Nanobody variants against a Bacillaceae PepSY domain-containing protein

Target, a PepSY domain-containing protein from Bacillaceae: MRKNFSILMITFMLLSVIGCEKNNDESIQGIAYASLTRTEQAALSDKHGVVKKVESIPNNATIFNKNYHKDKLYSVTFNGDNPEEKIVIYIDTKTNKKVGMIGGD

Starting binder, a 118-residue nanobody (VHH): QWQLVESGGGLVQAGGSLRLSCTASGFTLSSYLTGWYRQTAGNEREWVAFIFSSGNTVYADSVKGRFTISRDNAKNTVYLQMNSLKPEDTAVYYCAALALSPNGPNHWGQGTPVTVSS

Predicted starting complex, target first:
Amino acid sequence: MRKNFSILMITFMLLSVIGCEKNNDESIQGIAYASLTRTEQAALSDKHGVVKKVESIPNNATIFNKNYHKDKLYSVTFNGDNPEEKIVIYIDTKTNKKVGMIGGD
Amino acid sequence: QWQLVESGGGLVQAGGSLRLSCTASGFTLSSYLTGWYRQTAGNEREWVAFIFSSGNTVYADSVKGRFTISRDNAKNTVYLQMNSLKPEDTAVYYCAALALSPNGPNHWGQGTPVTVSS
């Protein structure tokens, strides 16, 4: 027997689908770090990534997916031992994928 | 002495299920970003699923809805339940514990092969 559910139940399901819990800095940092190669992970002296909400991947980045969700896009900046070892990872938090990158060769 | 030991790999038919286990000794898994990578021959490994110290989980799109990661803190063990397996899931699966503190070490398992036959 199906029942009509209250607005509260529908609202609760909608909030769950939005996936807002994946926008916290800890999750975004972790996804970005996990997306690095083992060589890149080994090269970083500071595993802390600075998370920023961004609206686009810049022109000087390698783009892995042009169909990223601009409203769910974040940059994560990792600094190496030298300033030249800086890596920036762009994460689409709707898919949890690395969609762009600066550095990392 | 620090170890991650994987088990549960093997051969399974498409549509089948496997459960991978990874047990840590010498350190507390729940303090790490813990999960699974997989790697096919000639390719870079890719992350599959991770569980954070908070208990939050993340999945690669290719496995969402089919794979579930969980952790048993009392057993210092992380699990990957793999359902509805496809031939494309064939890989060596590696358990990893990634320290997000600035100087913490990362830990890697030996890898457990999973083969999904069509």
């Amino acid at each position: 027997m199906r029942k009509n559910f209250s607005i509260l139940m529908i609202t609760f399901m909608l909030l769950s689908v939005i996936g807002c819990e994946k926008n916290n800095d800890e999750s975004i940092q972790g996804i970005a770090y996990a997306s690095l190669t083992r060589t890149e992970q080994a090269a970083l002296s500071d595993k802390h990534g600075v998370v920023k909400k961004v609206e686009s991947i810049p022109n000087n980045a390698t783009i892995f997916n042009k169909n990223y969700h601009k409203d769910k896009l974040y940059s994560v900046t990792f600094n190496g031992d030298n300033p030249e070892e800086k890596i920036v990872i762009y994460i689409d938090t709707k898919t949890n994928k690395k969609v762009g990158m600066i550095g990392g060769d | 002495q620090w170890q991650l030991v994987e088990s549960g790999g093997g051969l399974v038919q498409a549509g089948g299920s496997l459960r991978l286990s990874c047990t840590a000794s010498g350190f507390t898994l729940s303090s790490y970003l813990t999960g699974w990578y997989r790697q096919t021959a000639g390719n870079e490994r890719e992350w599959v699923a991770f569980i954070f110290s908070s208990g939050n989980t993340v999945y690669a799109d290719s496995v969402k809805g089919r794979f579930t990661i969980s952790r048993d803190n009392a057993k210092n063990t992380v699990y990957l339940q793999m359902n509805s397996l496809k031939p494309e899931d064939t890989a060596v699966y590696y358990c990893a514990a990634l320290a997000l503190s600035p100087n913490g070490p990362n830990h890697w398992g030996q890898g457990t092969p999973v083969t999904v036959s069509s």

The site is largely helical, spanning target E26, S27, G30, I31, Y33, A34, R38 and Q41, with additions from the loop around K47 and the strand at N96. The nanobody meets it with its three CDR loops and a framework face that includes Y37, R45 and W47. Residues are numbered sequentially along each chain, without an antibody scheme. All structures and outcomes come from computational prediction, with nothing measured in the lab.

Design 1. Y59E and L100Y replace a CDR2 tyrosine that grazes target N96 and a CDR3 leucine with no consistent target contact. After these substitutions, the binder is predicted to bind more loosely than the starting design, which stays in place. The variant cannot be placed reliably on the target, so contacts do not show which change is responsible.

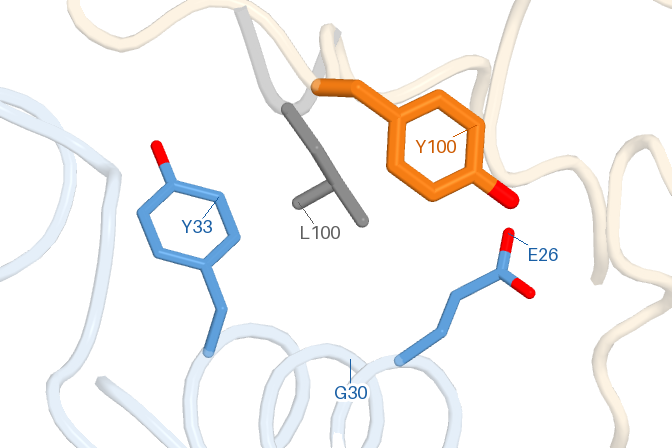
L100Y laid onto the earlier pose, with the old side chain gray, the new one orange and target E26, G30 and Y33 blue. Each close-up shows one of several predicted models, with close polar atoms joined by dashes; some don't hold up in repeat predictions, and the text doesn't count them.

Design 2. L33Y replaces a CDR1 leucine resting on target G30, and F52Y a CDR2 phenylalanine covering target E26, S27 and G30. Computed against the starting design, the outcome is about flat for binding, and neither is kept. The binder takes a different pose, with its Y33 against target G30, I31 and A34 and its Y52 against target G30, Y33 and A34. That shift makes either tyrosine hard to judge alone.

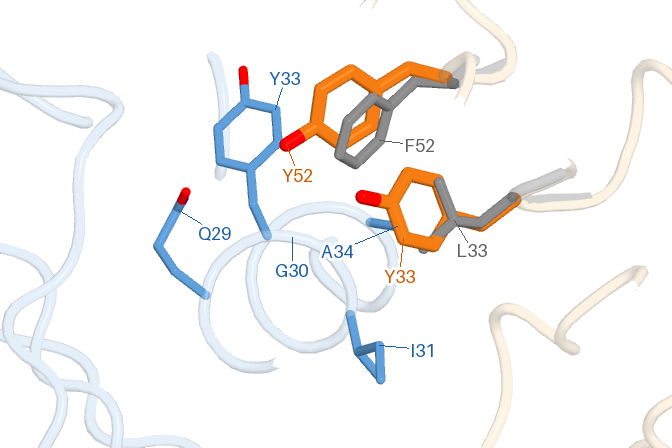
L33Y and F52Y, with the old binder laid onto the new pose, near target G30, I31, Y33 and A34.

Design 3. V58I enlarges a CDR2 valine lying against target I31, while L100W replaces the unengaged CDR3 leucine. In the prediction, the pair seems to hurt binding, and the starting design remains the best so far. No dependable pose emerges. Both substitutions add bulk, so crowding is possible, but their effects cannot be separated.

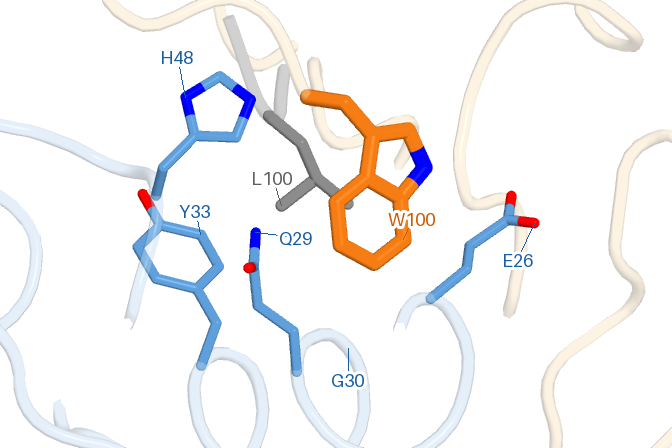
L100W near target E26, Q29, G30, Y33 and H48.

Design 4. L33F changes only the CDR1 leucine over target G30. With it, the modelled association seems to improve, and this becomes the best design so far. Binder F33 still rests on G30, and binder N56 gains a hydrogen bond to target E26. Glycine leaves the helix backbone exposed, and a flat, nonpolar ring probably covers that patch better than a branched leucine.

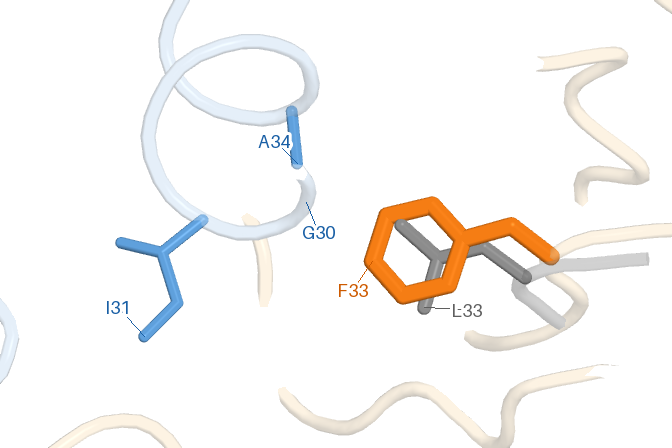
L33F beside target G30, I31 and A34.

Design 5. N106L replaces a CDR3 asparagine that hydrogen bonds to target Y33 and K47. When introduced into design 4, it is predicted to impair binding severely, and it is dropped. The complex has no trustworthy pose. Leucine is close to asparagine in size but has no polar group on its side chain, which suggests that the amide's hydrogen bonding matters.

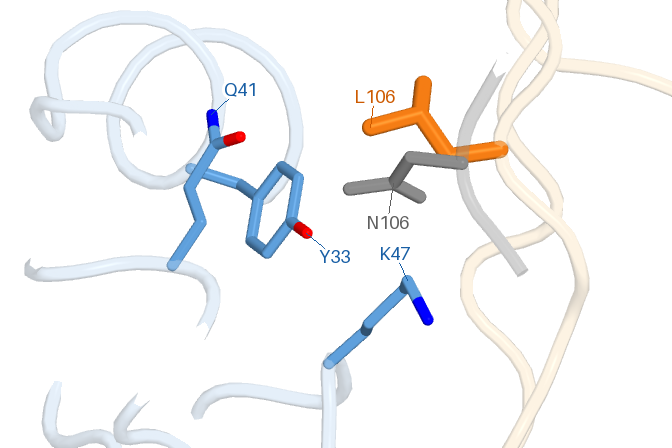
N106L near target Y33, Q41 and K47.

Design 6. N106Y puts tyrosine in place of the same asparagine, the partner of target Y33 and K47. The variant's predicted engagement fades sharply relative to design 4, so N106 stays. Its placement is too uncertain to read contacts from. Tyrosine can hydrogen bond, but its hydroxyl lies much farther from the backbone and probably cannot stand in for the short amide.

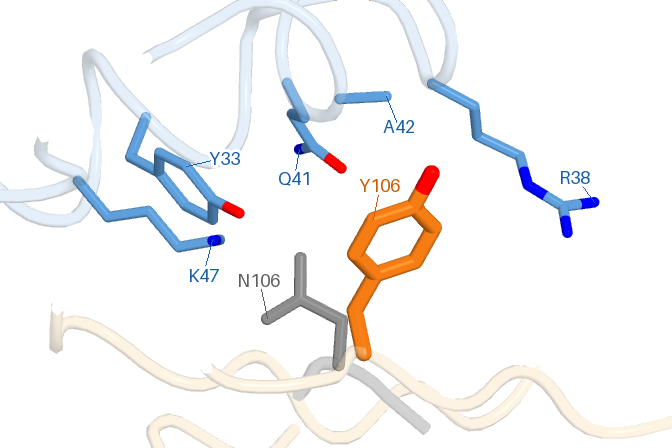
N106Y among target Y33, R38, Q41, A42 and K47.

Design 7. Y59L and L100F alter two residues that touch the target in design 4: binder Y59 makes a backbone hydrogen bond to target N96, and binder L100 leans on target Y33. After both, the binder is expected to bind more loosely, and neither is carried forward. L59 only brushes N96, while F100 contacts target Y33 and H48 and forms a backbone hydrogen bond to H48. The loss at N96 may outweigh these additions, or the larger ring may carry its own cost.

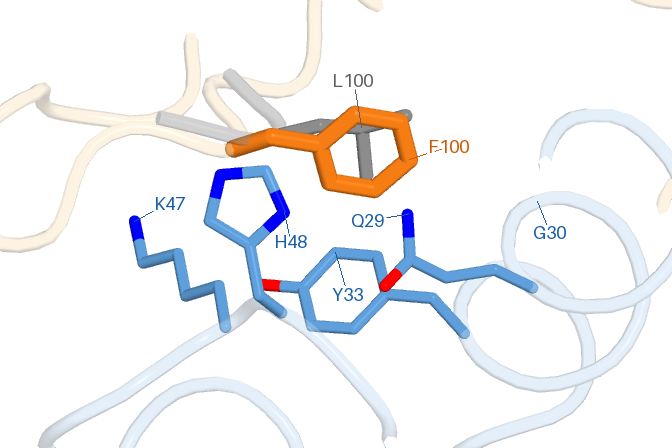
L100F near target Q29, G30, Y33, K47 and H48.

Design 8. F52Y, now alone, adds a hydroxyl to the ring covering target E26, S27 and G30. Compared with design 4, the computed outcome is negative for binding, so F52 stays. Y52 sits against E26 and S27 and hydrogen bonds to their backbone, but leaves G30. Binder S54 and N56 lose their hydrogen bonds to target E26, though binder L98 gains contact with target A34. The hydroxyl seems to disturb a spot better served by nonpolar packing.

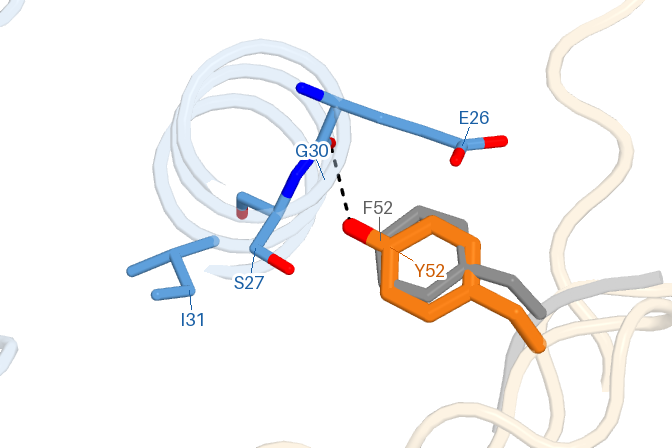
F52Y beside target E26, S27, G30 and I31.

Design 9. F33H exchanges the phenylalanine on target G30 for a smaller, polar ring. This seems to hurt predicted binding, and design 4 stands. Binder H33 loses G30 and only skims target E26, while binder L98 picks up target A34. A ring alone is apparently not enough, and the glycine patch probably favors a hydrophobic one.

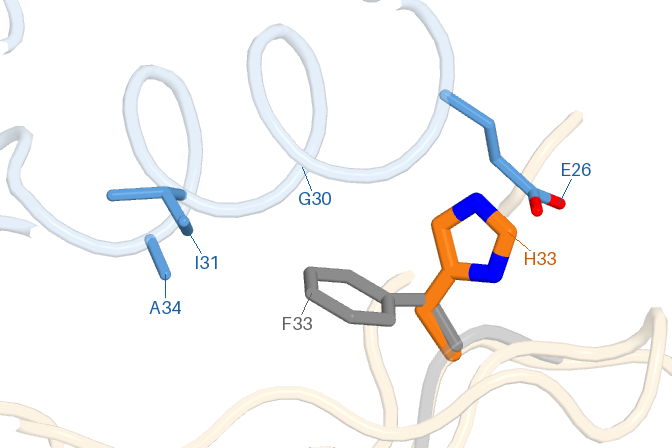
F33H near target E26, G30, I31 and A34.

Design 10. Y59R and N106T replace the tyrosine whose backbone bonds to target N96 and the asparagine that bonds to target Y33 and K47. With them, the modelled association deteriorates greatly against design 4, and both are discarded. No reliable pose is available. Losing N106 could account for the result, as in designs 5 and 6, but the arginine may contribute.

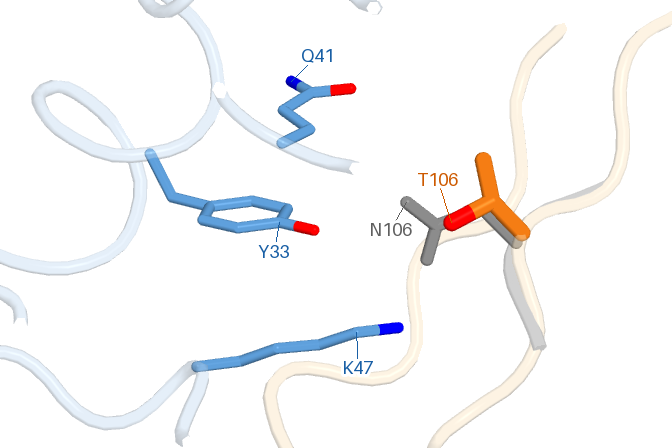
N106T laid onto the earlier pose, near target Y33, Q41 and K47.

Design 11. N106W places tryptophan where asparagine meets target Y33 and K47. Introduced into design 4, it strongly impairs computed binding and is not kept. The binder again finds no well-defined position. The indole is probably too large, and it cannot reproduce the amide's pairing of a donor with an acceptor.

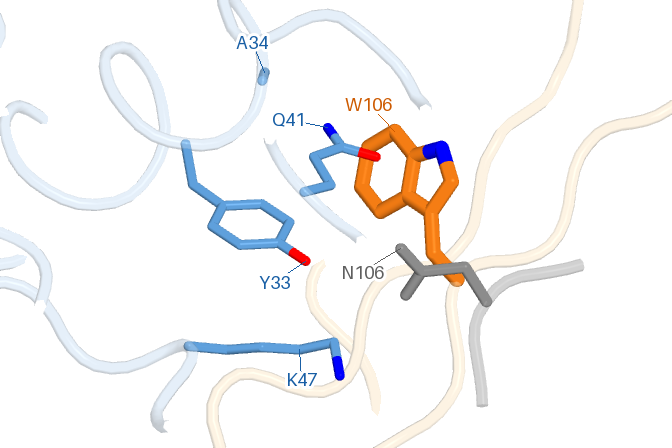
N106W near target Y33, A34, Q41 and K47.

Design 12. P102K replaces a CDR3 proline that has no lasting contact with the target. The variant's predicted engagement intensifies, making L33F with P102K the best design so far. Binder K102 makes only glancing contact with target K47, which does not explain the gain. Removing proline may let the loop settle more easily, or the positive charge may suit acidic target residues nearby.

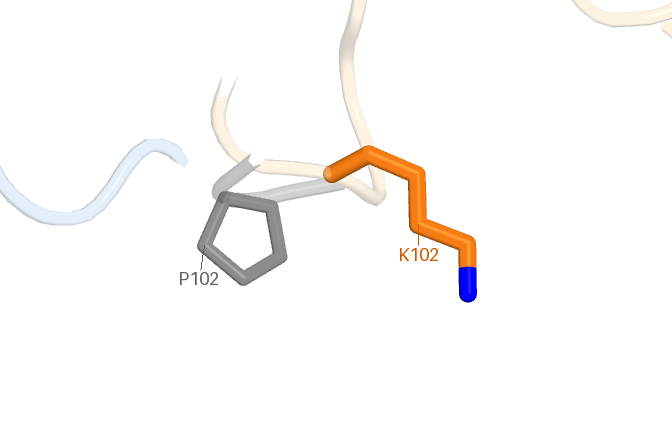
P102K, with no target residue close enough to be drawn.

Design 13. F52R puts a long, charged side chain in place of the ring on target E26, S27 and G30. After it, the binder is predicted to bind far more loosely than design 12, which is retained. The model yields no credible pose. Although target E26 offers an opposite charge, the cost of burying arginine against the helix may exceed any attraction.

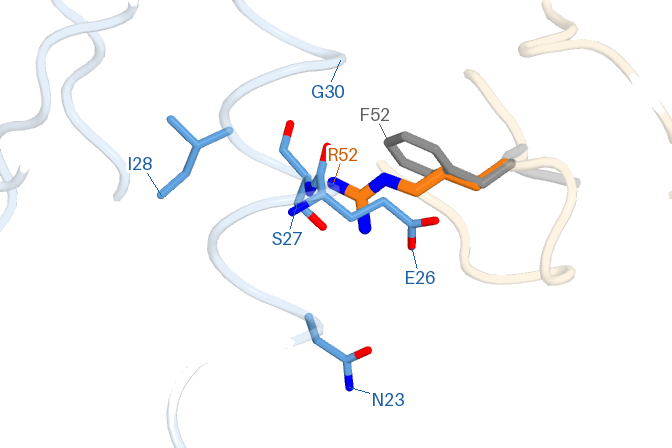
F52R laid onto the earlier pose, near target N23, E26, S27 and G30.

Design 14. F52Y again changes the phenylalanine on target E26, S27 and G30, this time with binder K102 present. Computed against design 12, the outcome is negative for binding, and the substitution is set aside. Y52 touches E26 and S27 and hydrogen bonds to both the backbone and side chain of S27, but loses G30. Binder S54 and N56 give up their bonds to E26, and binder V58 its contact with S27. As in design 8, the hydroxyl's new bonds apparently do not repay the disruption.

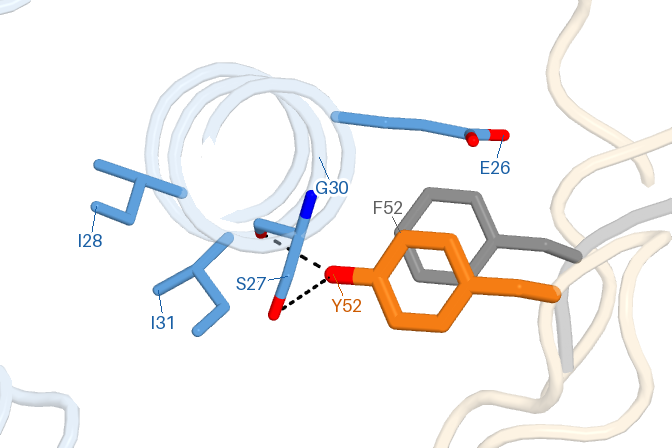
F52Y near target E26, S27, I28, G30 and I31.

Design 15. S54N and N106W replace a CDR2 serine hydrogen bonded to target E26 and the asparagine bonded to target Y33 and K47. The pair seems to hurt predicted binding badly, leaving design 12 in place. The pose is unresolved. N106W alone has a similarly large effect in design 11, so little can be inferred about S54N.

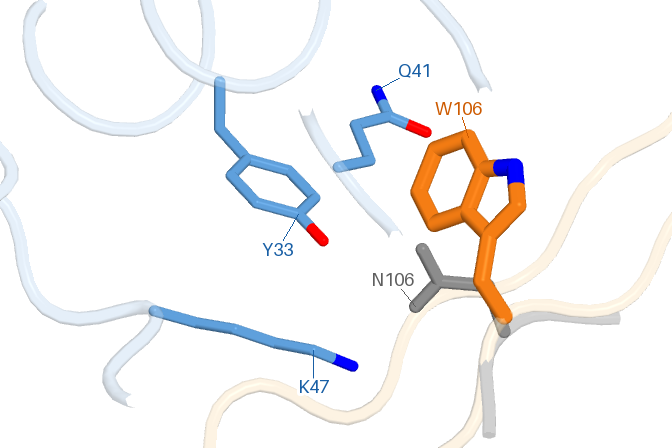
N106W laid onto the earlier pose, near target Y33, Q41 and K47.

Design 16. F52I replaces the ring on target E26, S27 and G30, and A99S a CDR3 alanine that grazes target K47. With both, the modelled association seems to improve over design 12, and they are kept. I52 lies against E26 and S27, while S99 still hardly reaches K47. Binder S53 gains a backbone hydrogen bond to target E26 as binder S54 and N56 lose their bonds to it, and binder V58 leaves target S27. In the framework, E44 now touches target T37 and R45 hydrogen bonds to target Q41. A smaller nonpolar residue at 52 may let the binder reseat, but neither substitution is tested alone.

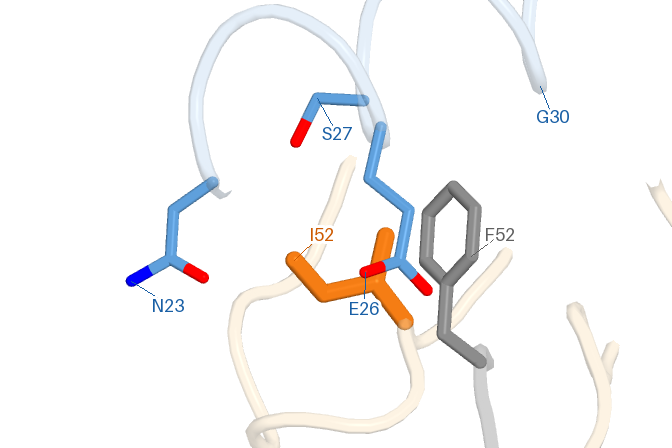
F52I beside target N23, E26, S27 and G30.

The best overall is design 16, which carries L33F, F52I, A99S and P102K. Its interface is modelled with confidence, and its predicted binding is far better than that of the starting design.

Final sequence: QWQLVESGGGLVQAGGSLRLSCTASGFTLSSYFTGWYRQTAGNEREWVAFIISSGNTVYADSVKGRFTISRDNAKNTVYLQMNSLKPEDTAVYYCAALSLSKNGPNHWGQGTPVTVSS

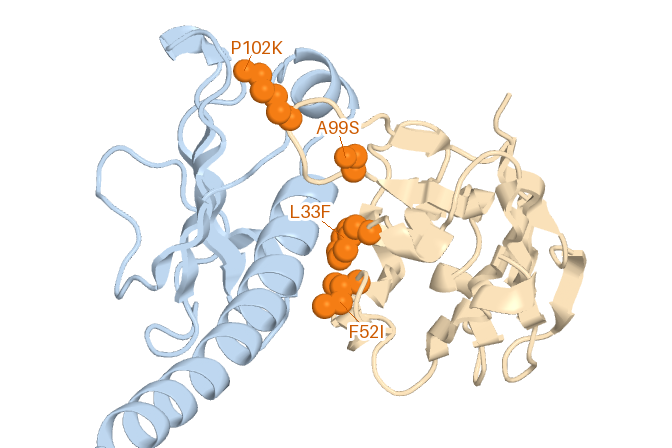
The whole final complex, with the target pale blue, the binder pale orange and side chains that differ from the start as orange spheres.

The predictions favor nonpolar cover for the target helix from E26 to A34. At binder position 33, over target G30, phenylalanine does better than leucine or histidine. Position 52 suits a hydrophobic side chain, either phenylalanine or, together with S99, isoleucine. Binder W47 and V58 cover target I31, and binder L98 and L100 lie against target Y33.

Around this patch, they favor polar contacts, above all the short amide of binder N106, which in the final model hydrogen bonds to target Y33 and rests on K47. Binder Y37 bonds to target A34 and Q41, and the backbones of binder Y59 and G104 bond to target N96 and K47, respectively. CDR2 supplies a partner for target E26, though which residue does so can vary. Lysine is preferred to proline at binder 102, and in the final model it touches target D46 and forms a salt bridge with target D81.

The predictions argue most strongly against replacing binder N106 or placing arginine at 52, and also against tyrosine alone at 52 and histidine at 33. Aromatic residues at 100 and replacements at 58 or 59 fare poorly too, but appear only in pairs, so their individual costs remain uncertain.